A tryptophan just ahead of a pair of cysteines marks the binding site on this target, an alkyl hydroperoxide reductase from Balneolaceae. The structures and outcomes here are computed predictions, and none comes from an experiment.

Target sequence: MKTFLVFVLILMFGITTPGDKILVNATADQIVEKIAEFKNEKPVLVNFWATWCAPCIEEFPFLMKLNKEYEGQFKLIFVSGDFEEAREDAVAFLKKQGVDFETYFKVGKDNDFITTISNEWTGALPFTIVYNKKGEVSAAWEGKAEFETFESELLNVINED

Starting minibinder: FEYLRREAERMKRERRARIAQSSPEELPALFIEFVYEREDYRREYFRAFRAGNRAELRELDELDDEIYELLRQLYRRAFAQ

A model of the two together, with the target as the first chain:
């Protein structure tokens, strides 16, 4: 009886809370503001992805490994460029990858979003931007990367004076 | 502007025809191909943006809205229930 009550409380507590906010609508301006929250605190890595983007899916575990290995030393931000019809699939994928923090779902017109985020981005996915501790872009690239590339670019901004 | 509109209508007809001719198994690959075509279209948008050509930008943006909607419909057929 008492042991059963403890298990029920644990299950109820574990089921209902952080996962419900895993994928939050954001405009480009809101993404820029989120990045700026970490200015003078820590570097930021932003990754733009979509469920239909095979190279995005292929590299995603490298970003999760990076986040685990450098925990507390940078902020990882995911932004999905999926259609609304894919929202539930994006949530399912994020949960399957073990994402337990808030990520973002792009809203607004694509051309406006892309040009607000970067003058060097064509909208191609995946797209990665690395910001240093001063909130300046250190690196940005289109296309799939290996873990070693993510790690090298991150270490450049972690080790800055 | 008349050339851009004629070219846009030709491409729209071509895309719709290719969708109609494709089997369900071919639709995911076709979706990806049209995504890459849209990326090329955005390169023209960036060039017009940097040049300050407001009339061309508006036309390119309207055409991108049409491509977006076609991609959304194709996505439903290729991936969604």
């Amino acid at each position: 009886m008492k042991t059963f009550l403890v298990f029920v409380l644990i299950l109820m507590f574990g089921i209902t809370t952080p996962g419900d906010k895993i994928l939050v609508n954001a405009t480009a301006d809101q993404i820029v503001e989120k990045i700026a929250e970490f200015k003078n605190e820590k570097p930021v890595l932003v990754n733009f992805w979509a469920t239909w983007c095979a190279p995005c899916i292929e590299e995603f575990p490298f970003l999760m490994k990076l986040n685990k290995e450098y925990e507390g030393q940078f902020k990882l931000i995911f932004v999905s460029g999926d259609f609304e019809e894919a929202r539930e699939d994006a949530v399912a994928f994020l949960k399957k990858q073990g994402v337990d923090f808030e990520t973002y779902f792009k809203v607004g017109k694509d051309n406006d979003f892309i040009t607000t985020i970067s003058n060097e981005w064509t909208g191609a996915l995946p797209f990665t931007i690395v910001y240093n501790k001063k909130g300046e872009v250190s690196a940005a690239w289109e296309g799939k990367a290996e873990f070693e590339t993510f790690e090298s670019e991150l270490l450049n901004v972690i080790n800055e004076d | 502007f008349e050339y851009l509109r004629r070219e846009a209508e030709r491409m729209k007809r071509e895309r719709r025809a290719r969708i109609a001719q494709s089997s369900p198994e071919e639709l995911p690959a076709l979706f990806i191909e049209f995504v890459y075509e849209r990326e090329d279209y955005r390169r023209e948008y960036f060039r017009a943006f940097r040049a300050g050509n407001r009339a061309e930008l508006r036309e390119l943006d309207e055409l991108d809205d049409e491509i977006y909607e076609l991609l959304r419909q194709l996505y439903r057929r290729a991936f969604a229930q």

The binder's second and third helices cover target Trp52 and Phe83 with hydrophobic side chains, while charged ones meet target Glu85, Lys109 and Asp110. Each variant mutates the binder and is compared with the reference, the best design so far.

## Positions 42 and 79

How does R42M/F79Y fare? It scores below the reference. On helix 2, binder Arg42 forms a salt bridge with target Asp110, packs against Ile114 and hydrogen-bonds to the Thr122 backbone. Uncharged methionine only rests on target Asn111. Binder position 79 hardly reaches the target either way, so losing arginine is the likelier cause.

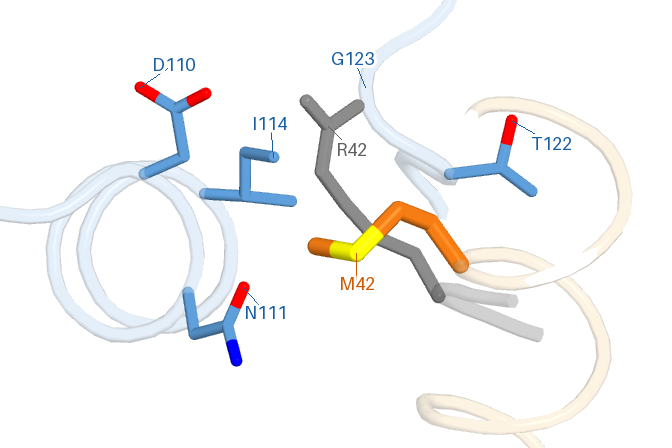
R42M near target Asp110, Asn111, Ile114 and Thr122, with the old side chain gray, the new orange and target residues blue. Only one of the repeated predictions is pictured each time, with dashes for its possible hydrogen bonds; the text goes by what most predictions agree on, which may be fewer bonds.

## Positions 39 and 76

What comes of E39Q/R76W? The score is about level with the reference. Binder Gln39 stays against target Ala124 and adds a hydrogen bond to its backbone. On helix 3, tryptophan keeps arginine's packing on target Glu85 but gives up the salt bridge. The mutations may offset each other, or both may matter little.

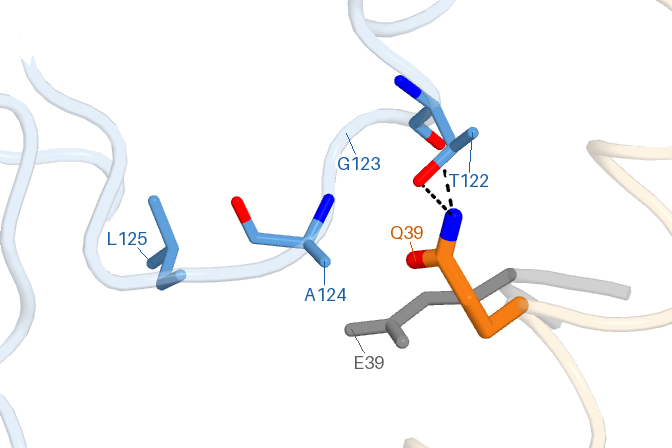
E39Q beside target Ala124 and Leu125.

## Positions 34, 43 and 53

Where does F34E/R43K/N53Q land? Below the reference. Binder Lys43 lies against target Thr122 as arginine did, and positions 34 and 53 make no lasting contact. Elsewhere, binder Asp61 loses its salt bridge to target Lys109, but the contacts single out no mutation.

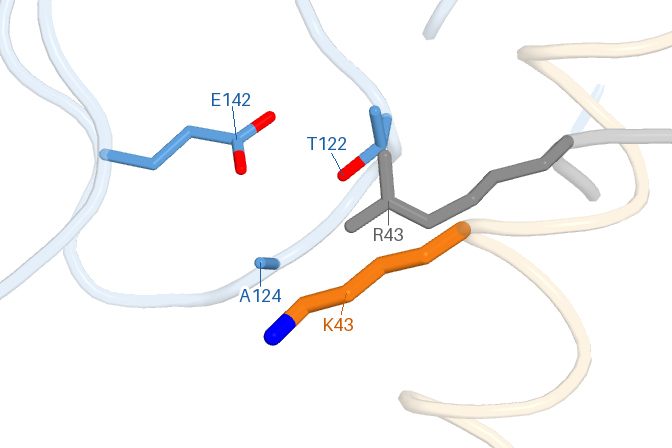
R43K near target Thr122, Ala124 and Glu142.

## Positions 31, 42 and 79

And F31W/R42D/F79I? This variant scores far below the reference. Binder Trp31 still covers target Trp52 and Phe83, and Ile79 stays clear of the interface. Binder Asp42 loses arginine's interactions and merely grazes target Asn111 and Thr122. A negative charge near target Asp110 is a plausible cause, though not an isolated one.

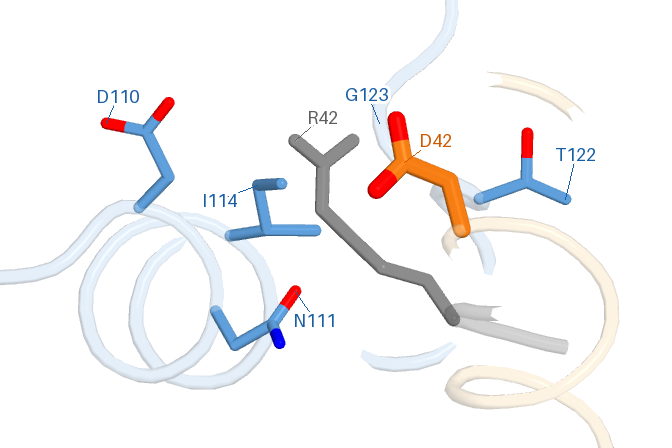
R42D with target Asp110, Asn111 and Thr122.

## Positions 31 and 61

What happens with F31L/D61N? It scores below the reference. The smaller leucine on helix 2 reaches target Phe83 but no longer Trp52. On helix 3, neutral asparagine keeps the hydrogen bond to target Asn111 but cannot form aspartate's salt bridge to Lys109. Either loss could matter.

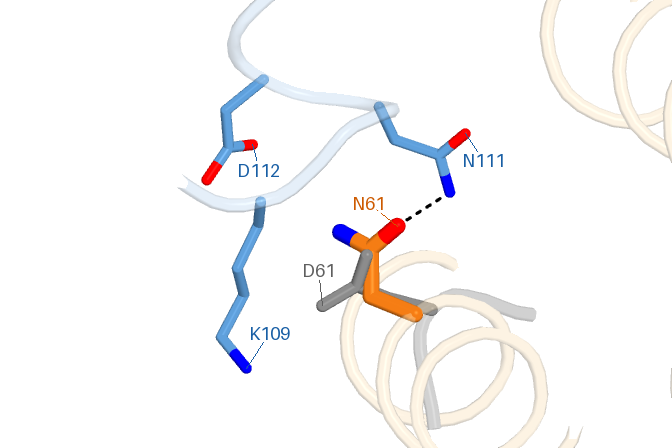
D61N near target Lys109, Asn111 and Asp112.

## Positions 31 and 32

How does F31Y/I32D compare? Its score is far below the reference. Tyrosine preserves the packing on target Trp52 and Phe83, whereas aspartate loses isoleucine's contact with Trp52. Putting a charge where a hydrophobic side chain met the ring probably costs more than adding tyrosine's hydroxyl.

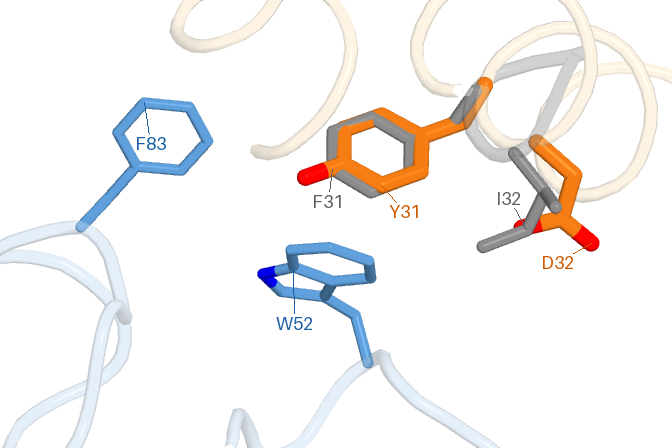
F31Y/I32D with target Trp52 and Phe83.

## Positions 31 and 64

What about F31G/D64E? It scores far below the reference, and the binder has no reliably predicted placement. Glycine removes the ring that covered target Trp52 and Phe83, and tends to destabilize helices. That seems more serious than lengthening binder Asp64, which only brushed target Asn111.

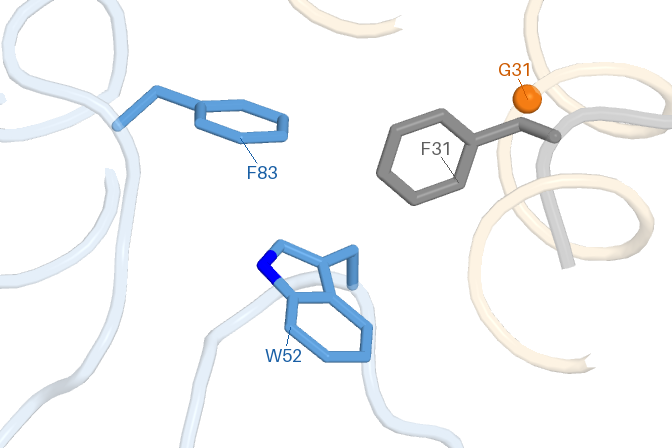
F31G at target Trp52 and Phe83.

## Positions 43, 76 and 80

Where does R43K/R76I/A80V land? It scores above the reference and replaces it, carrying all three mutations forward. Binder Lys43 lets go of target Thr122. Ile76 packs on target Glu85 without arginine's salt bridge, and Val80, at the binder's tail, now grazes the same glutamate. That salt bridge appears dispensable, but the contacts do not explain the gain.

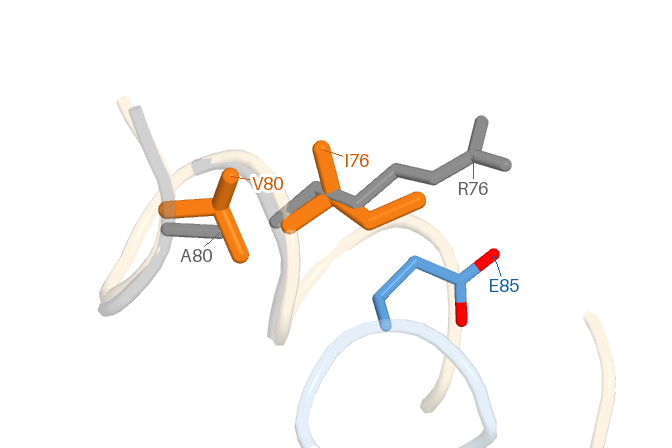
R76I/A80V beside target Glu85.

## Positions 42 and 64

How does R42K/D64S do? Far below the new reference is where it scores. Binder Lys42 keeps the salt bridge to target Asp110 and the packing on Ile114, but loses the Thr122 backbone bond. Binder Ser64 gains a hydrogen bond to target Asn111. Lysine has arginine's charge without its broad hydrogen-bonding head, so charge alone may not suffice.

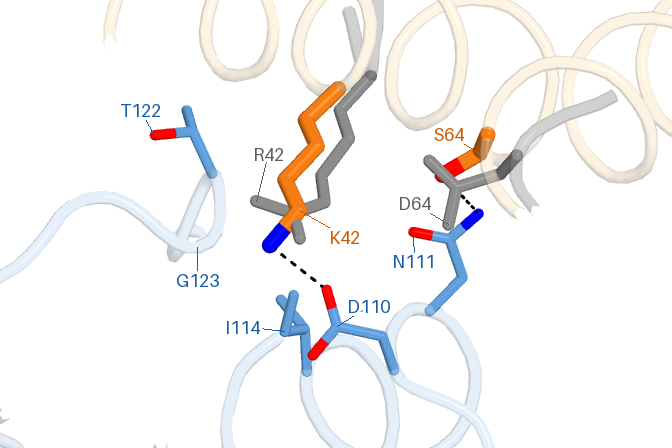
R42K/D64S among target Asp110, Asn111, Ile114 and Thr122.

## Positions 46 and 57

What comes of F46L/L57A? It scores above the reference, and both mutations are kept. On helix 2, leucine retains only target Thr122 from phenylalanine's contacts with Ile114, Thr115 and Thr122. Binder position 57 stays off the interface. Meanwhile, binder Arg50 reaches target Asn119 and the Ser118 backbone, and Arg42 hydrogen-bonds to target Asn111. The smaller side chains may let the helices settle differently.

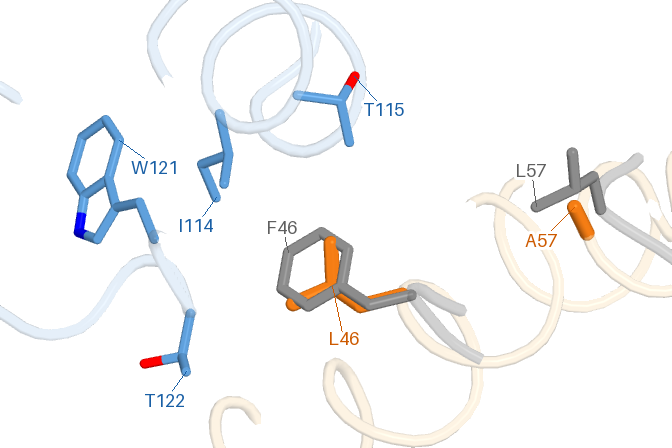
F46L/L57A with target Ile114, Thr115, Trp121 and Thr122.

## Positions 17 and 42

And A17E/R42K? It scores below the updated reference. Binder position 17, on helix 1, makes no steady contact. Lys42 pairs with target Asp110 and stays on Ile114, but lacks arginine's hydrogen bonds to Asn111 and the Thr122 backbone, which may explain the drop.

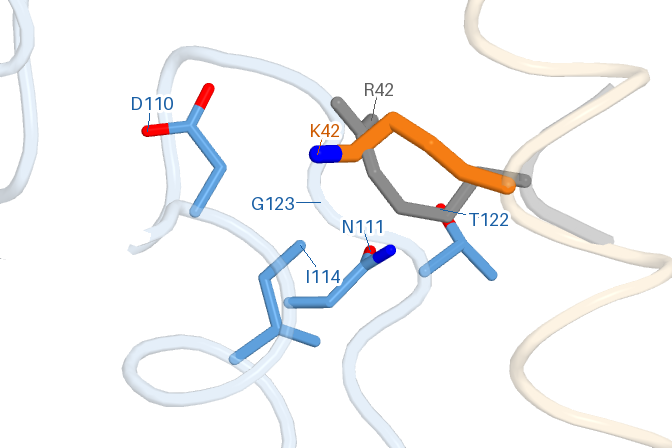
R42K near target Asp110, Asn111, Ile114 and Thr122.

## Positions 3 and 42

What does Y3E/R42K do? It also scores below the reference. Binder position 3 is off the interface, and Lys42 keeps only the packing on target Ile114. Lysine is the common factor with the previous variant, which strengthens the suspicion.

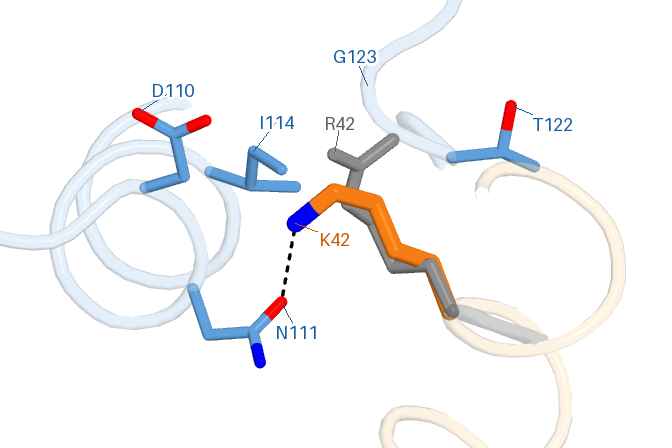
R42K with target Asn111, Ile114 and Thr122.

## Positions 15, 42 and 64

How does R15I/R42K/D64S fare? The score falls below the reference. Binder Ile15 makes no contact, while Lys42 and Ser64 both hydrogen-bond to target Asn111. Lys42 touches target Thr122 but loses its backbone bond and leaves Ile114. Binder Tyr45 also slips off target Asn111.

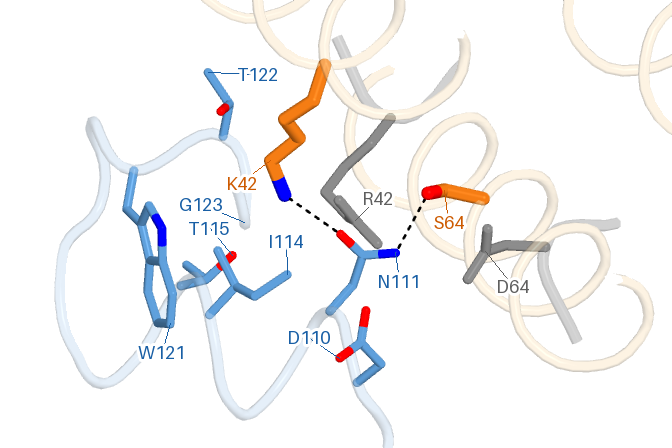
R42K/D64S near target Asn111, Ile114, Trp121 and Thr122.

## Positions 42 and 64 again

What if R42K/D64S goes into the current reference alone? It scores far below. Binder Lys42 and Ser64 again bond to target Asn111, and binder Arg50 now loses the target's Ser118 backbone. The previous variant differs only by R15I, which seems to soften the drop without touching the target.

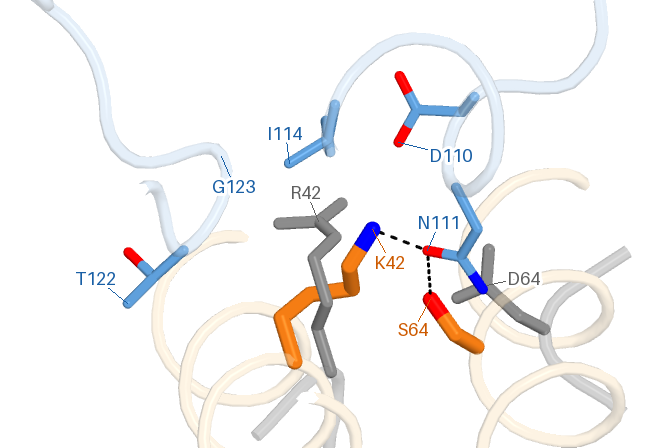
R42K/D64S around target Asp110, Asn111 and Thr122.

## Positions 15 and 42

Where does R15I/R42K land? Below the reference. Binder Ile15 remains off the interface, and Lys42 holds only the hydrogen bond to target Asn111. As in every Lys42 variant, binder Arg38 stops packing on target Asp110, suggesting that Arg42 also helps position its neighbor.

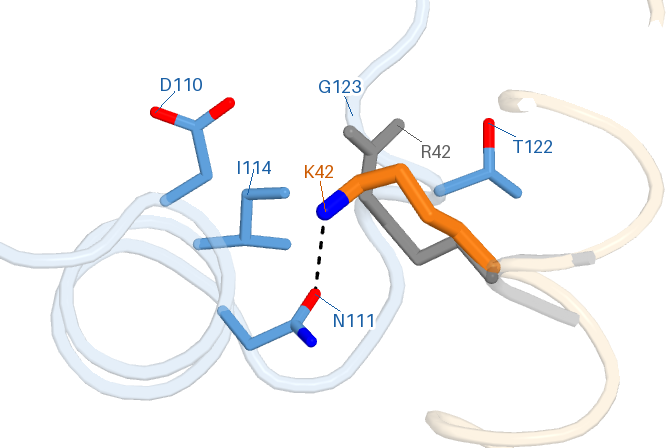
R42K beside target Asp110, Asn111 and Ile114.

## Positions 38 and 46

What happens with R38F/L46F? This pair scores below the reference. On helix 2, phenylalanine at 38 loses arginine's salt bridge and packing with target Asp110. The restored binder Phe46 spreads beyond target Thr122 to Asn111, Ile114 and Thr115, so broader contact does not guarantee a higher score. Either mutation could be responsible.

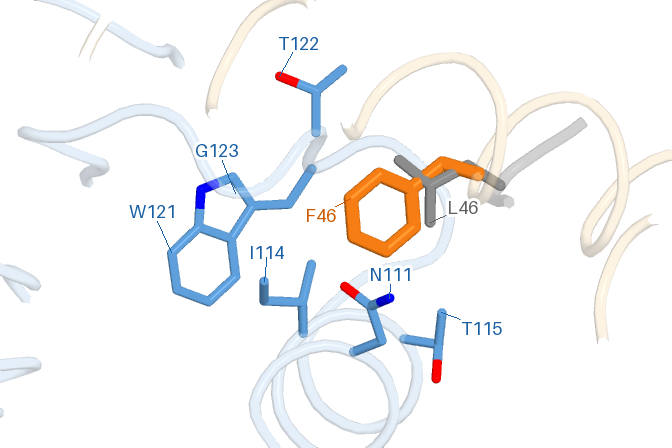
L46F with target Asn111, Ile114, Thr115 and Thr122.

## Positions 20, 46 and 64

How does A20E/L46F/D64S compare? It scores far below the reference. Binder Glu20 makes no contact, Ser64 only brushes target Asn111, and Phe46 touches just Thr122, as leucine did. Binder Arg42 loses the target's Thr122 backbone, and Arg50 loses Ser118 and Asn119. The larger ring may disturb these neighbors, though the other mutations could contribute.

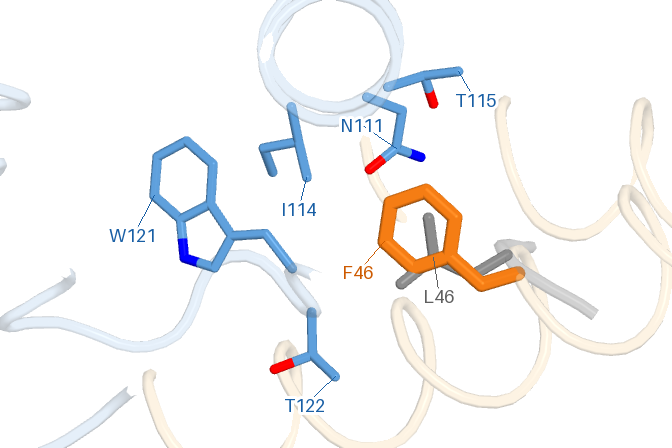
L46F near target Asn119's neighbors Trp121 and Thr122.

## What the target wants

The best design carries R43K/F46L/L57A/R76I/A80V. It scores far above the starting binder, and its interface is predicted with confidence.

Final sequence: FEYLRREAERMKRERRARIAQSSPEELPALFIEFVYEREDYRKEYLRAFRAGNRAEARELDELDDEIYELLRQLYIRAFVQ

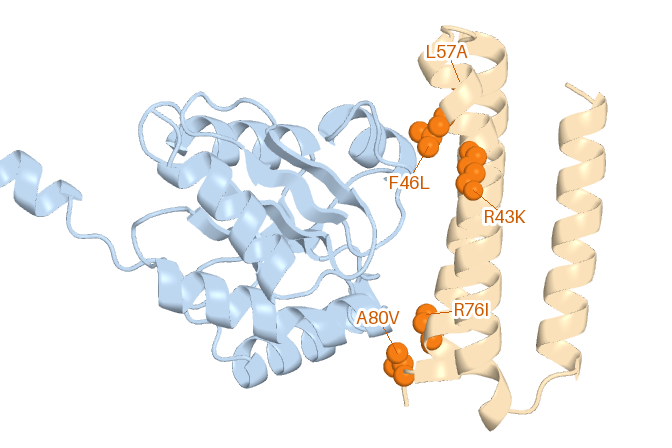
The final complex, with the target pale blue, the binder pale orange and side chains that differ from the start as orange spheres.

The predictions favor hydrophobic cover for target Trp52 and Phe83, supplied by binder Phe31, Ile32, Val35, Tyr68 and Tyr75. Variants that shrink position 31 or put a charge at 32 score lower.

Along the polar stretch, they favor arginine at binder position 42, reaching target Asn111, Ile114 and the Thr122 backbone. Every replacement accompanies a drop, even lysine, although always alongside other mutations. The best design also pairs binder Arg38 with target Asp110, Asp61 and Asp65 with target Lys109, and Arg72 with target Glu85, which leaves position 76 free to be hydrophobic.

Near target Thr122, the predictions lean toward leucine at binder position 46, with Arg50 bonding to the backbone of target Ser118, Asn119 and Trp121. Designs that restore phenylalanine at 46, remove the charge at 38 or 61, or replace Asp64 all score lower, so these changes are best avoided, though none is tested alone.